Fitting a nanobody to a phospholipid transport protein

The surface this nanobody covers is mostly helical, a patch of leucines and alanines mixed with polar side chains. It belongs to the phospholipid transport system transporter-binding protein from Xanthomonadales. All structures and outcomes here are computed, and none has been tested experimentally.

Target sequence: MSEVGTRIERVDAGRVRLGGRLGFHEAAAMAGRWRDFAADGGEIELDISGLQQVDSATLAVLLDWAARLRRAGGRLRLRGVPAGLVALAHLSDTEGLLGLEPSRGA

Starting nanobody: EVQLVESGGRLVRTGGSLRLSCAASGFTISNFGVGWFRQAPGKEREVVAAITRRNNKHWHADSVKGRFTISRDNAKNTVYLQMNSLKPEDTAVYYCAAMVYNSRGGVITEYWGQGTQVTVSS

Folding the sequences together gives this model.
């Protein structure tokens, strides 16, 4: 049984919402989609609270998007990050690359 | 052949202590971040504790902070979870995991163990 892919919704300029799944089967198709969000040349706020069952493929796509947007002069900001994704970022030592550090002492 | 094998899960009384071990073979854990997850019956798997690859950040879930300690011994290729002051709500299958992000390939390599049962009786 497979879930249908990733849904992308533009909320407004600079804000995007994801829904559905962003896993192994969706990753390749979604890897290049960062260009769809970069039109304003700046900061993209990406709400991922609607993603179901996040996994390491989810993390890999987000890392790739963050890196590509940064190289293009933009910036990715995540909102609604599931606890499971935070844990995966800790395990892979990528929390800082996604800006997922909670308020805490330096 | 790559494996993570958990051991040490058993029945203990409330307030007791238990040490879980996770032996890695086929790869070197010093190249990975490591962590422990748990899944109680009817619940989603949750993270318990994690260490980054270089022991730079130790993280523990609030529900176990002060009671559980994750550690690793790279020379023995083994990850540990020391569990103190155990409570009935700690009853779960505990899983060990190892992960690393390869930025050049854009790939996360992950390995999971089969799990070990911890049961805490009142």
């Amino acid at each position: 049984m497979s879930e249908v892919g990733t849904r992308i919704e533009r909320v407004d300029a600079g804000r995007v919402r994801l829904g559905g799944r962003l896993g192994f089967h969706e990753a390749a198709a979604m890897a290049g989609r960062w260009r769809d969000f970069a039109a304003d040349g700046g900061e993209i706020e990406l709400d991922i609270s609607g993603l179901q069952q996040v996994d390491s493929a989810t993390l890999a796509v987000l890392l790739d998007w963050a890196a590509r947007l940064r190289r293009a002069g933009g910036r990715l900001r995540l909102r609604g990050v599931p606890a499971g994704l935070v844990a995966l970022a800790h395990l892979s030592d990528t929390e800082g690359l996604l800006g997922l550090e909670p308020s805490r002492g330096a | 052949e790559v494996q993570l094998v958990e051991s040490g899960g058993r029945l203990v009384r409330t307030g007791g202590s238990l040490r879980l071990s996770c032996a890695a073979s086929g790869f070197t854990i010093s190249n990975f971040g490591v962590g422990w997850f748990r899944q109680a019956p009817g619940k989603e798997r949750e993270v318990v504790a994690a260490i980054t690859r270089r022991n730079n950040k130790h993280w523990h879930a609030d529900s176990v902070k002060g009671r559980f300690t994750i550690s690793r011994d790279n020379a023995k290729n083994t990850v540990y979870l020391q569990m103190n002051s155990l409570k009935p709500e700690d009853t779960a299958v505990y899983y060990c995991a190892a992960m690393v992000y390869n930025s050049r390939g854009g790939v996360i390599t992950e390995y999971w163990g089969q799990g070990t049962q911890v049961t805490v009786s009142s």

Numbering is sequential along each chain rather than by an antibody scheme, and residues are the binder's unless marked as the target's. Each variant is compared with its parent, the best design so far.

What happens with Gly33 to Arg, Thr52 to Phe and Tyr101 to Pro? Gly33 grazes target Leu91, Thr52 brushes target His90 and Asp93, and Tyr101 rests on target Leu63 and Thr94.

Prediction: A weaker binder is expected, with no reliable placement on the target. Added bulk or the lost aromatic ring could be responsible.

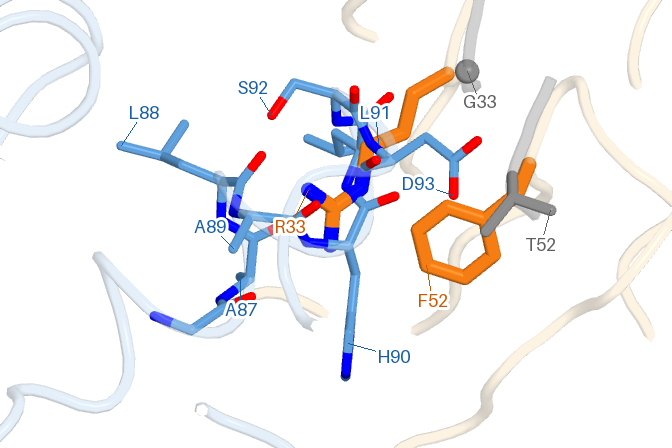
Gly33 to Arg and Thr52 to Phe on the parent's pose (old side chains gray, new orange), near target His90, Leu91 and Asp93 (blue). Here and below, any dashes link polar atoms that lie close in one sampled model; only those that persist from model to model count as bonds in the text.

How do Asn55 to Arg, Met99 to Trp and Val100 to Arg fare? Asn55 has no steady partner, Met99 lies against target Leu88, Leu91 and Ser92, and Val100 skims that serine.

Prediction: This variant is expected to bind more weakly. Its position is uncertain, but two larger side chains may crowd the helix.

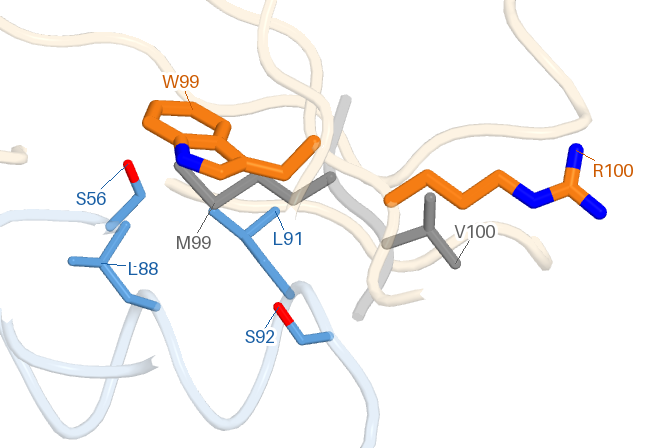
Met99 to Trp and Val100 to Arg, near target Leu88, Leu91 and Ser92.

What about Met99 to Phe alone, facing those same target leucines?

Prediction: Expected binding is about unchanged, so the parent stays. Another hydrophobic side chain seems tolerable, though no dependable pose emerges.

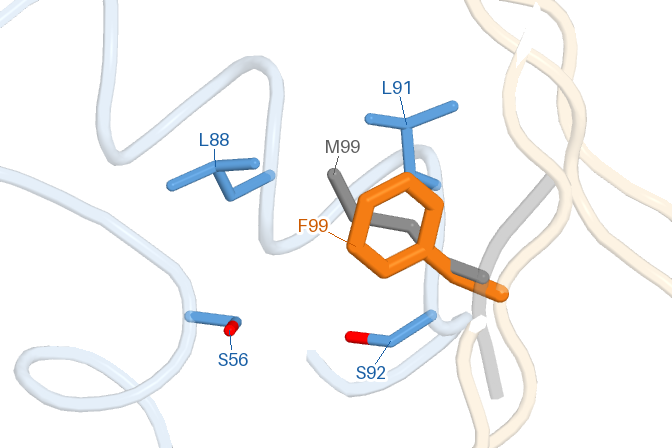
Met99 to Phe, near target Leu88, Leu91 and Ser92.

What follows from Gly33 to Asp, Ala97 to Val and Tyr101 to Asp? The first two positions graze target Leu91, while the tyrosine covers target Leu63 and Thr94.

Prediction: Expect a weaker binder, without a settled pose. Burying carboxylates beside leucines is plausibly costly.

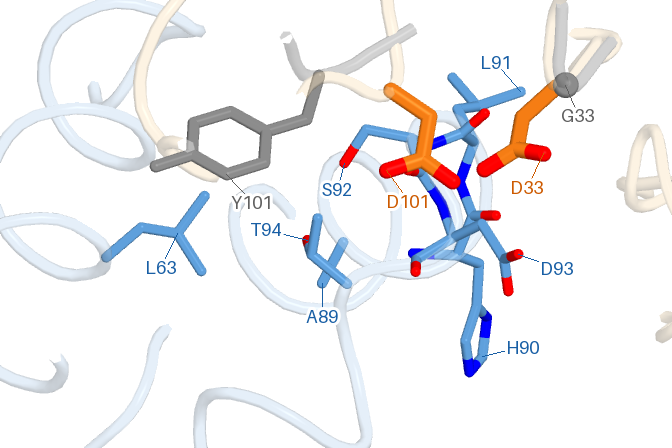
Gly33 to Asp and Tyr101 to Asp on the parent's pose, near target Leu63 and Leu91.

Does His58 to Pro matter, at a CDR2 position with no steady target contact?

Prediction: The variant is expected to be a stronger binder and becomes the parent. Pro58 only brushes target His90, but Glu44 now meets target Gln53, Thr52 settles against target His90, and Trp59 gains target Ala87 as Phe37 loses it. Proline restricts the backbone, which may position its neighbours better.

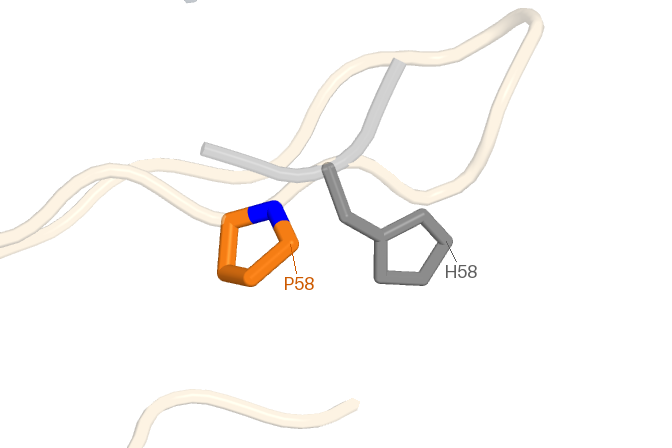
His58 to Pro, with no target residue close enough to draw.

What do Gly33 to Ala, Arg54 to Lys and Lys57 to Asp do? Gly33 borders target Leu91, Arg54 forms a salt bridge with target Asp93, and the Lys57 backbone hydrogen-bonds to target His90.

Prediction: A far weaker binder is expected, with no trustworthy pose. Crowding at 33, an altered salt bridge or new negative charge could each contribute.

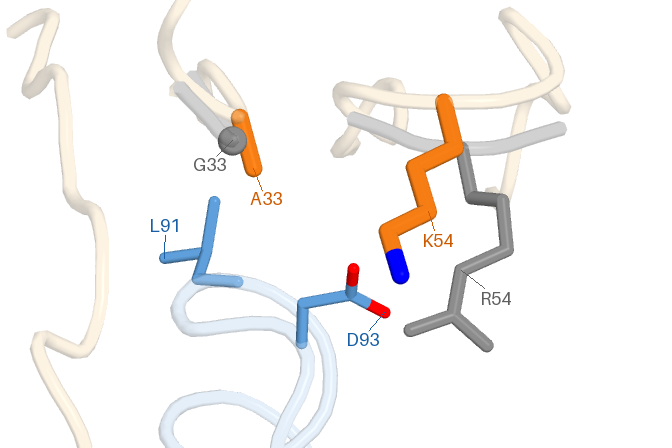
Gly33 to Ala and Arg54 to Lys, near target Leu91 and Asp93.

How about Asn55 to Asp, Met99 to Ile and Val100 to Ala? Of these, only Met99 packs firmly, against target Leu88, Leu91 and Ser92.

Prediction: Binding is expected to weaken. Ile99 reaches only target Leu91 and Ala100 has no steady partner, although Ile108 gains target Ser56. Thinner packing or the added charge may be the cost.

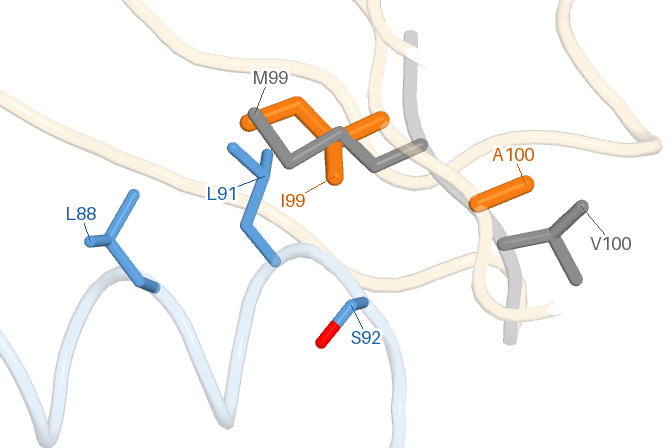
Met99 to Ile and Val100 to Ala, near target Leu88, Leu91 and Ser92.

Where do Gly33 to Met, Lys57 to Gln and Met99 to Lys lead? Gly33 and Met99 share target Leu91, and Lys57 bonds to target His90.

Prediction: This is expected to be a much weaker binder, and it cannot be placed reliably. Charge against the leucines and bulk at 33 are both suspects.

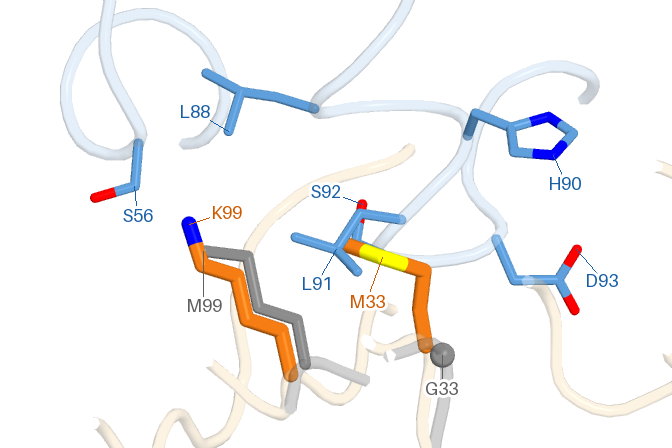
Met99 to Lys and Gly33 to Met on the parent's pose, near target Leu88 and Leu91.

What of Arg53 to Tyr, Met99 to Gly and Val100 to Ile? Arg53 pairs with target Asp93, Met99 covers target Leu88 and Leu91, and Val100 skims target Ser92.

Prediction: Expected binding falls sharply, leaving no clear pose. Removing both a salt bridge and hydrophobic packing probably costs too much.

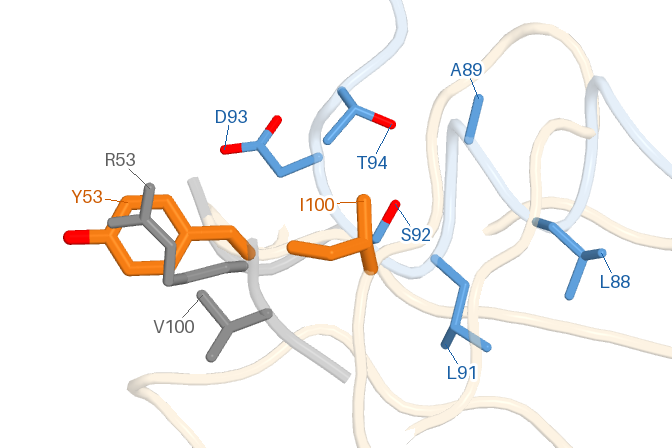
Val100 to Ile and Arg53 to Tyr on the parent's pose, near target Ser92 and Asp93.

And Gly33 to Glu, Ile51 to Leu and Arg53 to Lys? Gly33 and Ile51 lightly touch target Leu91 and His90 respectively, while Arg53 bridges to target Asp93.

Prediction: Expect a far weaker binder of uncertain placement. Glutamate is the most drastic substitution chemically, but its effect is not isolated.

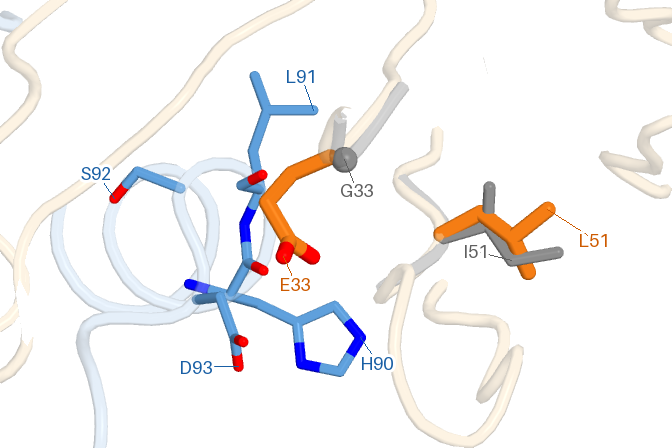
Gly33 to Glu and Ile51 to Leu on the parent's pose, near target His90 and Leu91.

What does Gly33 to Thr do by itself, beside target Leu91?

Prediction: It is expected to make a far weaker binder, with no convincing pose. There may be no room for a side chain, or CDR1 may need a backbone shape peculiar to glycine. Either would fit every variant that replaces it.

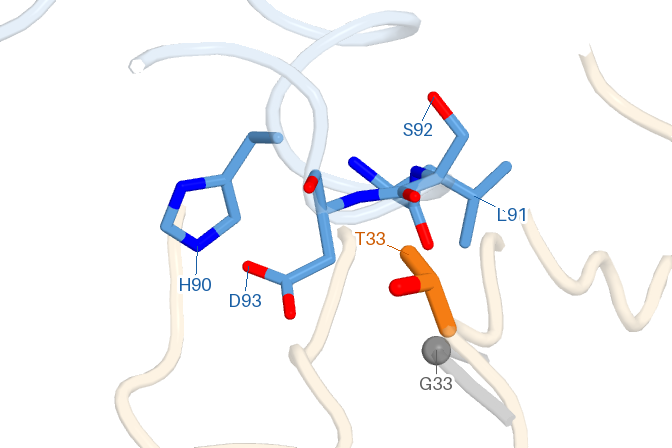
Gly33 to Thr on the parent's pose, near target Leu91 and Ser92.

How do Thr52 to Asn, Pro58 to Thr and Met99 to Ile combine? Thr52 leans on target His90, Pro58 brushes it, and Met99 spans target Leu88, Leu91 and Ser92.

Prediction: A stronger binder is expected, and all three carry forward. Asn52 contacts target His90, Leu91 and Asp93, hydrogen-bonding to the aspartate, as the Arg54 backbone now does too. Ile99 keeps only target Leu91, which Phe37 loses. The new hydrogen bonds may outweigh the lost packing.

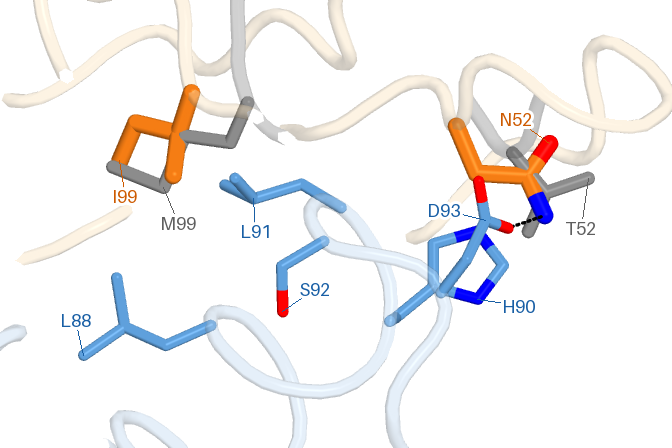
Thr52 to Asn and Met99 to Ile, near target His90, Leu91 and Asp93.

What comes of Gly35 to Arg, Arg54 to Gln and Tyr101 to Phe? Gly35 grazes target Leu91, Arg54 bonds to target Asp93, and Tyr101 covers target Leu63, Thr94 and Leu97.

Prediction: Much weaker binding is expected, with the pose unresolved. Arginine may not fit at 35, though the other substitutions could also matter.

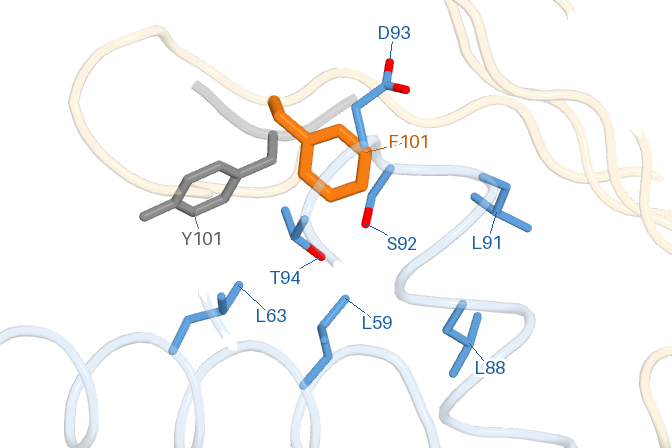
Tyr101 to Phe on the parent's pose, near target Leu63 and Thr94.

What about Ile51 to Glu, Arg54 to Leu and Glu110 to Asp? Ile51 skims target Leu91, while Arg54 and Glu110 hydrogen-bond to target Asp93 and Ser56 respectively.

Prediction: The variant is expected to be a weaker binder. Both hydrogen bonds survive, and Phe37 replaces Asn52 against target Leu91. A less positive CDR2 may suit target Asp93 less well.

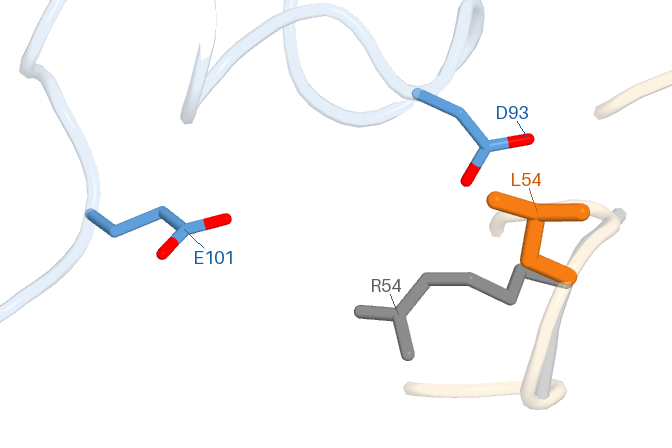
Arg54 to Leu, near target Asp93 and Glu101.

What changes with Val34 to Met, Thr58 to Pro and Gly105 to Thr? Val34 grazes target Leu91, Thr58 brushes target His90, and Gly105 has no steady partner.

Prediction: Expected to be a stronger binder, this variant becomes the parent. The new residues add only a glancing contact between Pro58 and target Ala106. Phe37 takes over target Leu91 from Asn52, and Trp59 leaves target Ala83. These contacts do not explain the gain, though proline at 58 also helped on its own earlier.

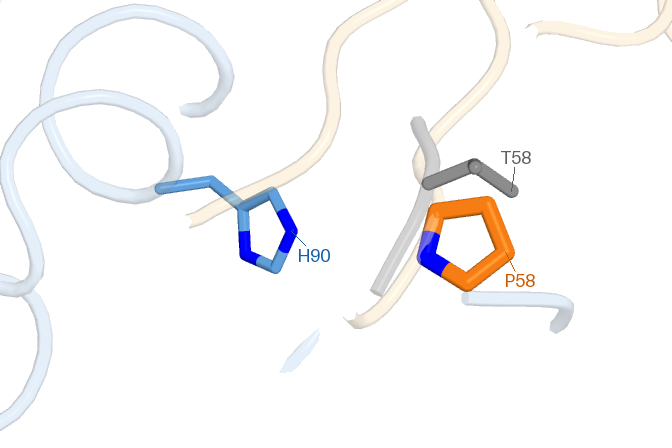
Thr58 to Pro, near target His90.

How do Ala50 to Asn, Arg53 to Lys and Tyr101 to Ile fare? Ala50 sits against target Leu91, Arg53 just reaches target Asp93, and Tyr101 covers target Leu63, Thr94 and Leu97.

Prediction: A far weaker binder is expected, despite new Asn50 hydrogen bonds to target His90 and the backbone of target Ala87. Ile101 meets only target Ser92, Lys57 loses packing against target His90, and Ile108 leaves target Leu59. The bonds apparently cannot repay that loss.

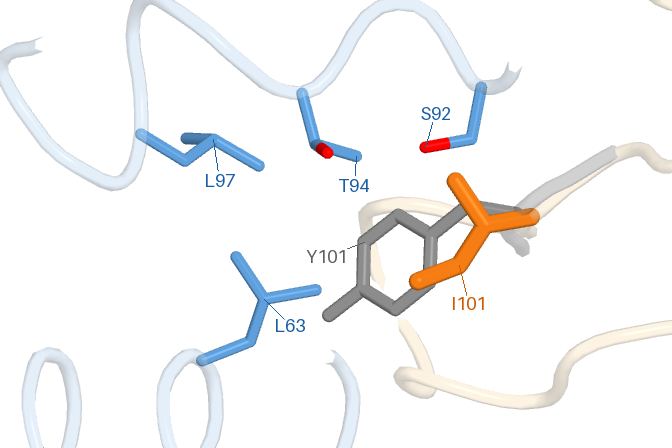
Tyr101 to Ile, near target Leu63, Ser92, Thr94 and Leu97.

What happens with Asn52 to Tyr, Arg53 to Gly and Arg54 to Lys? All three parent residues touch target Asp93, Arg53 only lightly.

Prediction: Binding is expected to be much weaker. Tyr52 preserves the asparagine's contacts, but positions 53 and 54 disengage, suggesting that the arginines help hold this loop against the aspartate.

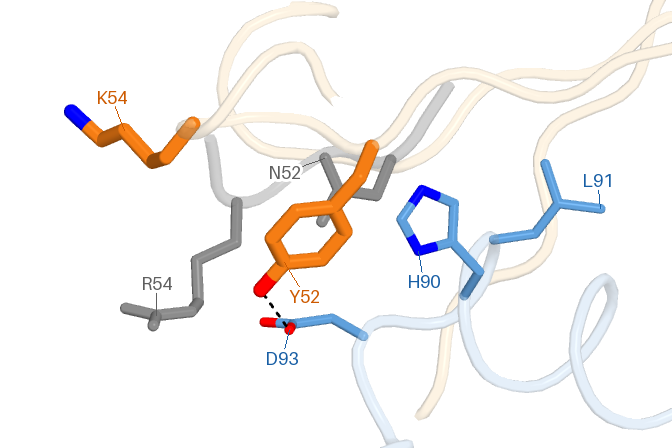
Asn52 to Tyr and Arg54 to Lys, near target His90 and Asp93.

What do Lys57 to Gln, Pro58 to Glu and Tyr101 to Val bring? Lys57 bonds to and lies against target His90, Pro58 brushes it, and Tyr101 covers target Leu63, Thr94 and Leu97.

Prediction: Expect a weaker binder. Gln57 retains only the backbone hydrogen bond, and Val101 meets target Ser92 and Thr94 but neither leucine. Valine is probably too short, and losing proline may add to the cost.

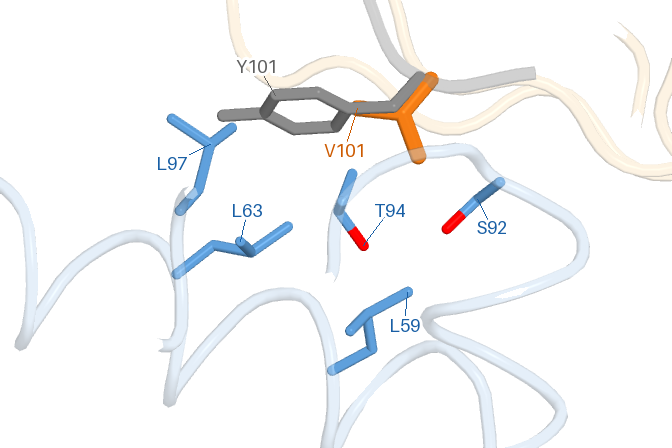
Tyr101 to Val, near target Leu63, Ser92, Thr94 and Leu97.

The best design overall carries Val34 to Met, Thr52 to Asn, His58 to Pro, Met99 to Ile and Gly105 to Thr. It is expected to be a far stronger binder than the start, with moderate confidence in its modelled interface.

Final nanobody: EVQLVESGGRLVRTGGSLRLSCAASGFTISNFGMGWFRQAPGKEREVVAAINRRNNKPWHADSVKGRFTISRDNAKNTVYLQMNSLKPEDTAVYYCAAIVYNSRTGVITEYWGQGTQVTVSS

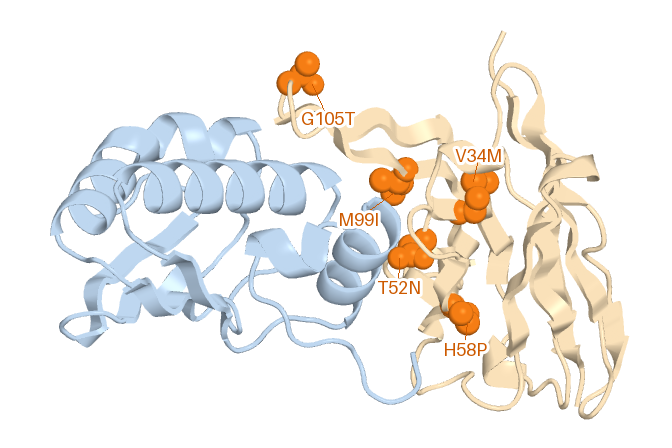
The final complex, with the target pale blue, the binder pale orange and side chains that differ from the start as orange spheres.

The predictions favor hydrophobic cover for target Ala87, Leu88 and Leu91, supplied by Phe37, Val47, Ala50, Trp59 and a medium-sized nonpolar residue at 99. Tyr101 reaches target Leu63 and Leu97, while Ile108 covers target Leu59 and Ala60. Polar partners surround this core: Asn52 and the arginines at 53 and 54 for target Asp93, the Lys57 backbone for target His90, Glu44 for target Gln53 and Glu110 for target Ser56. Proline is favored at 58, perhaps for backbone shape.

The clearest thing to avoid is replacing Gly33. On the less direct evidence of combined substitutions, the predictions also disfavor charge against the leucines, smaller residues at 101 and loss of the CDR2 arginines.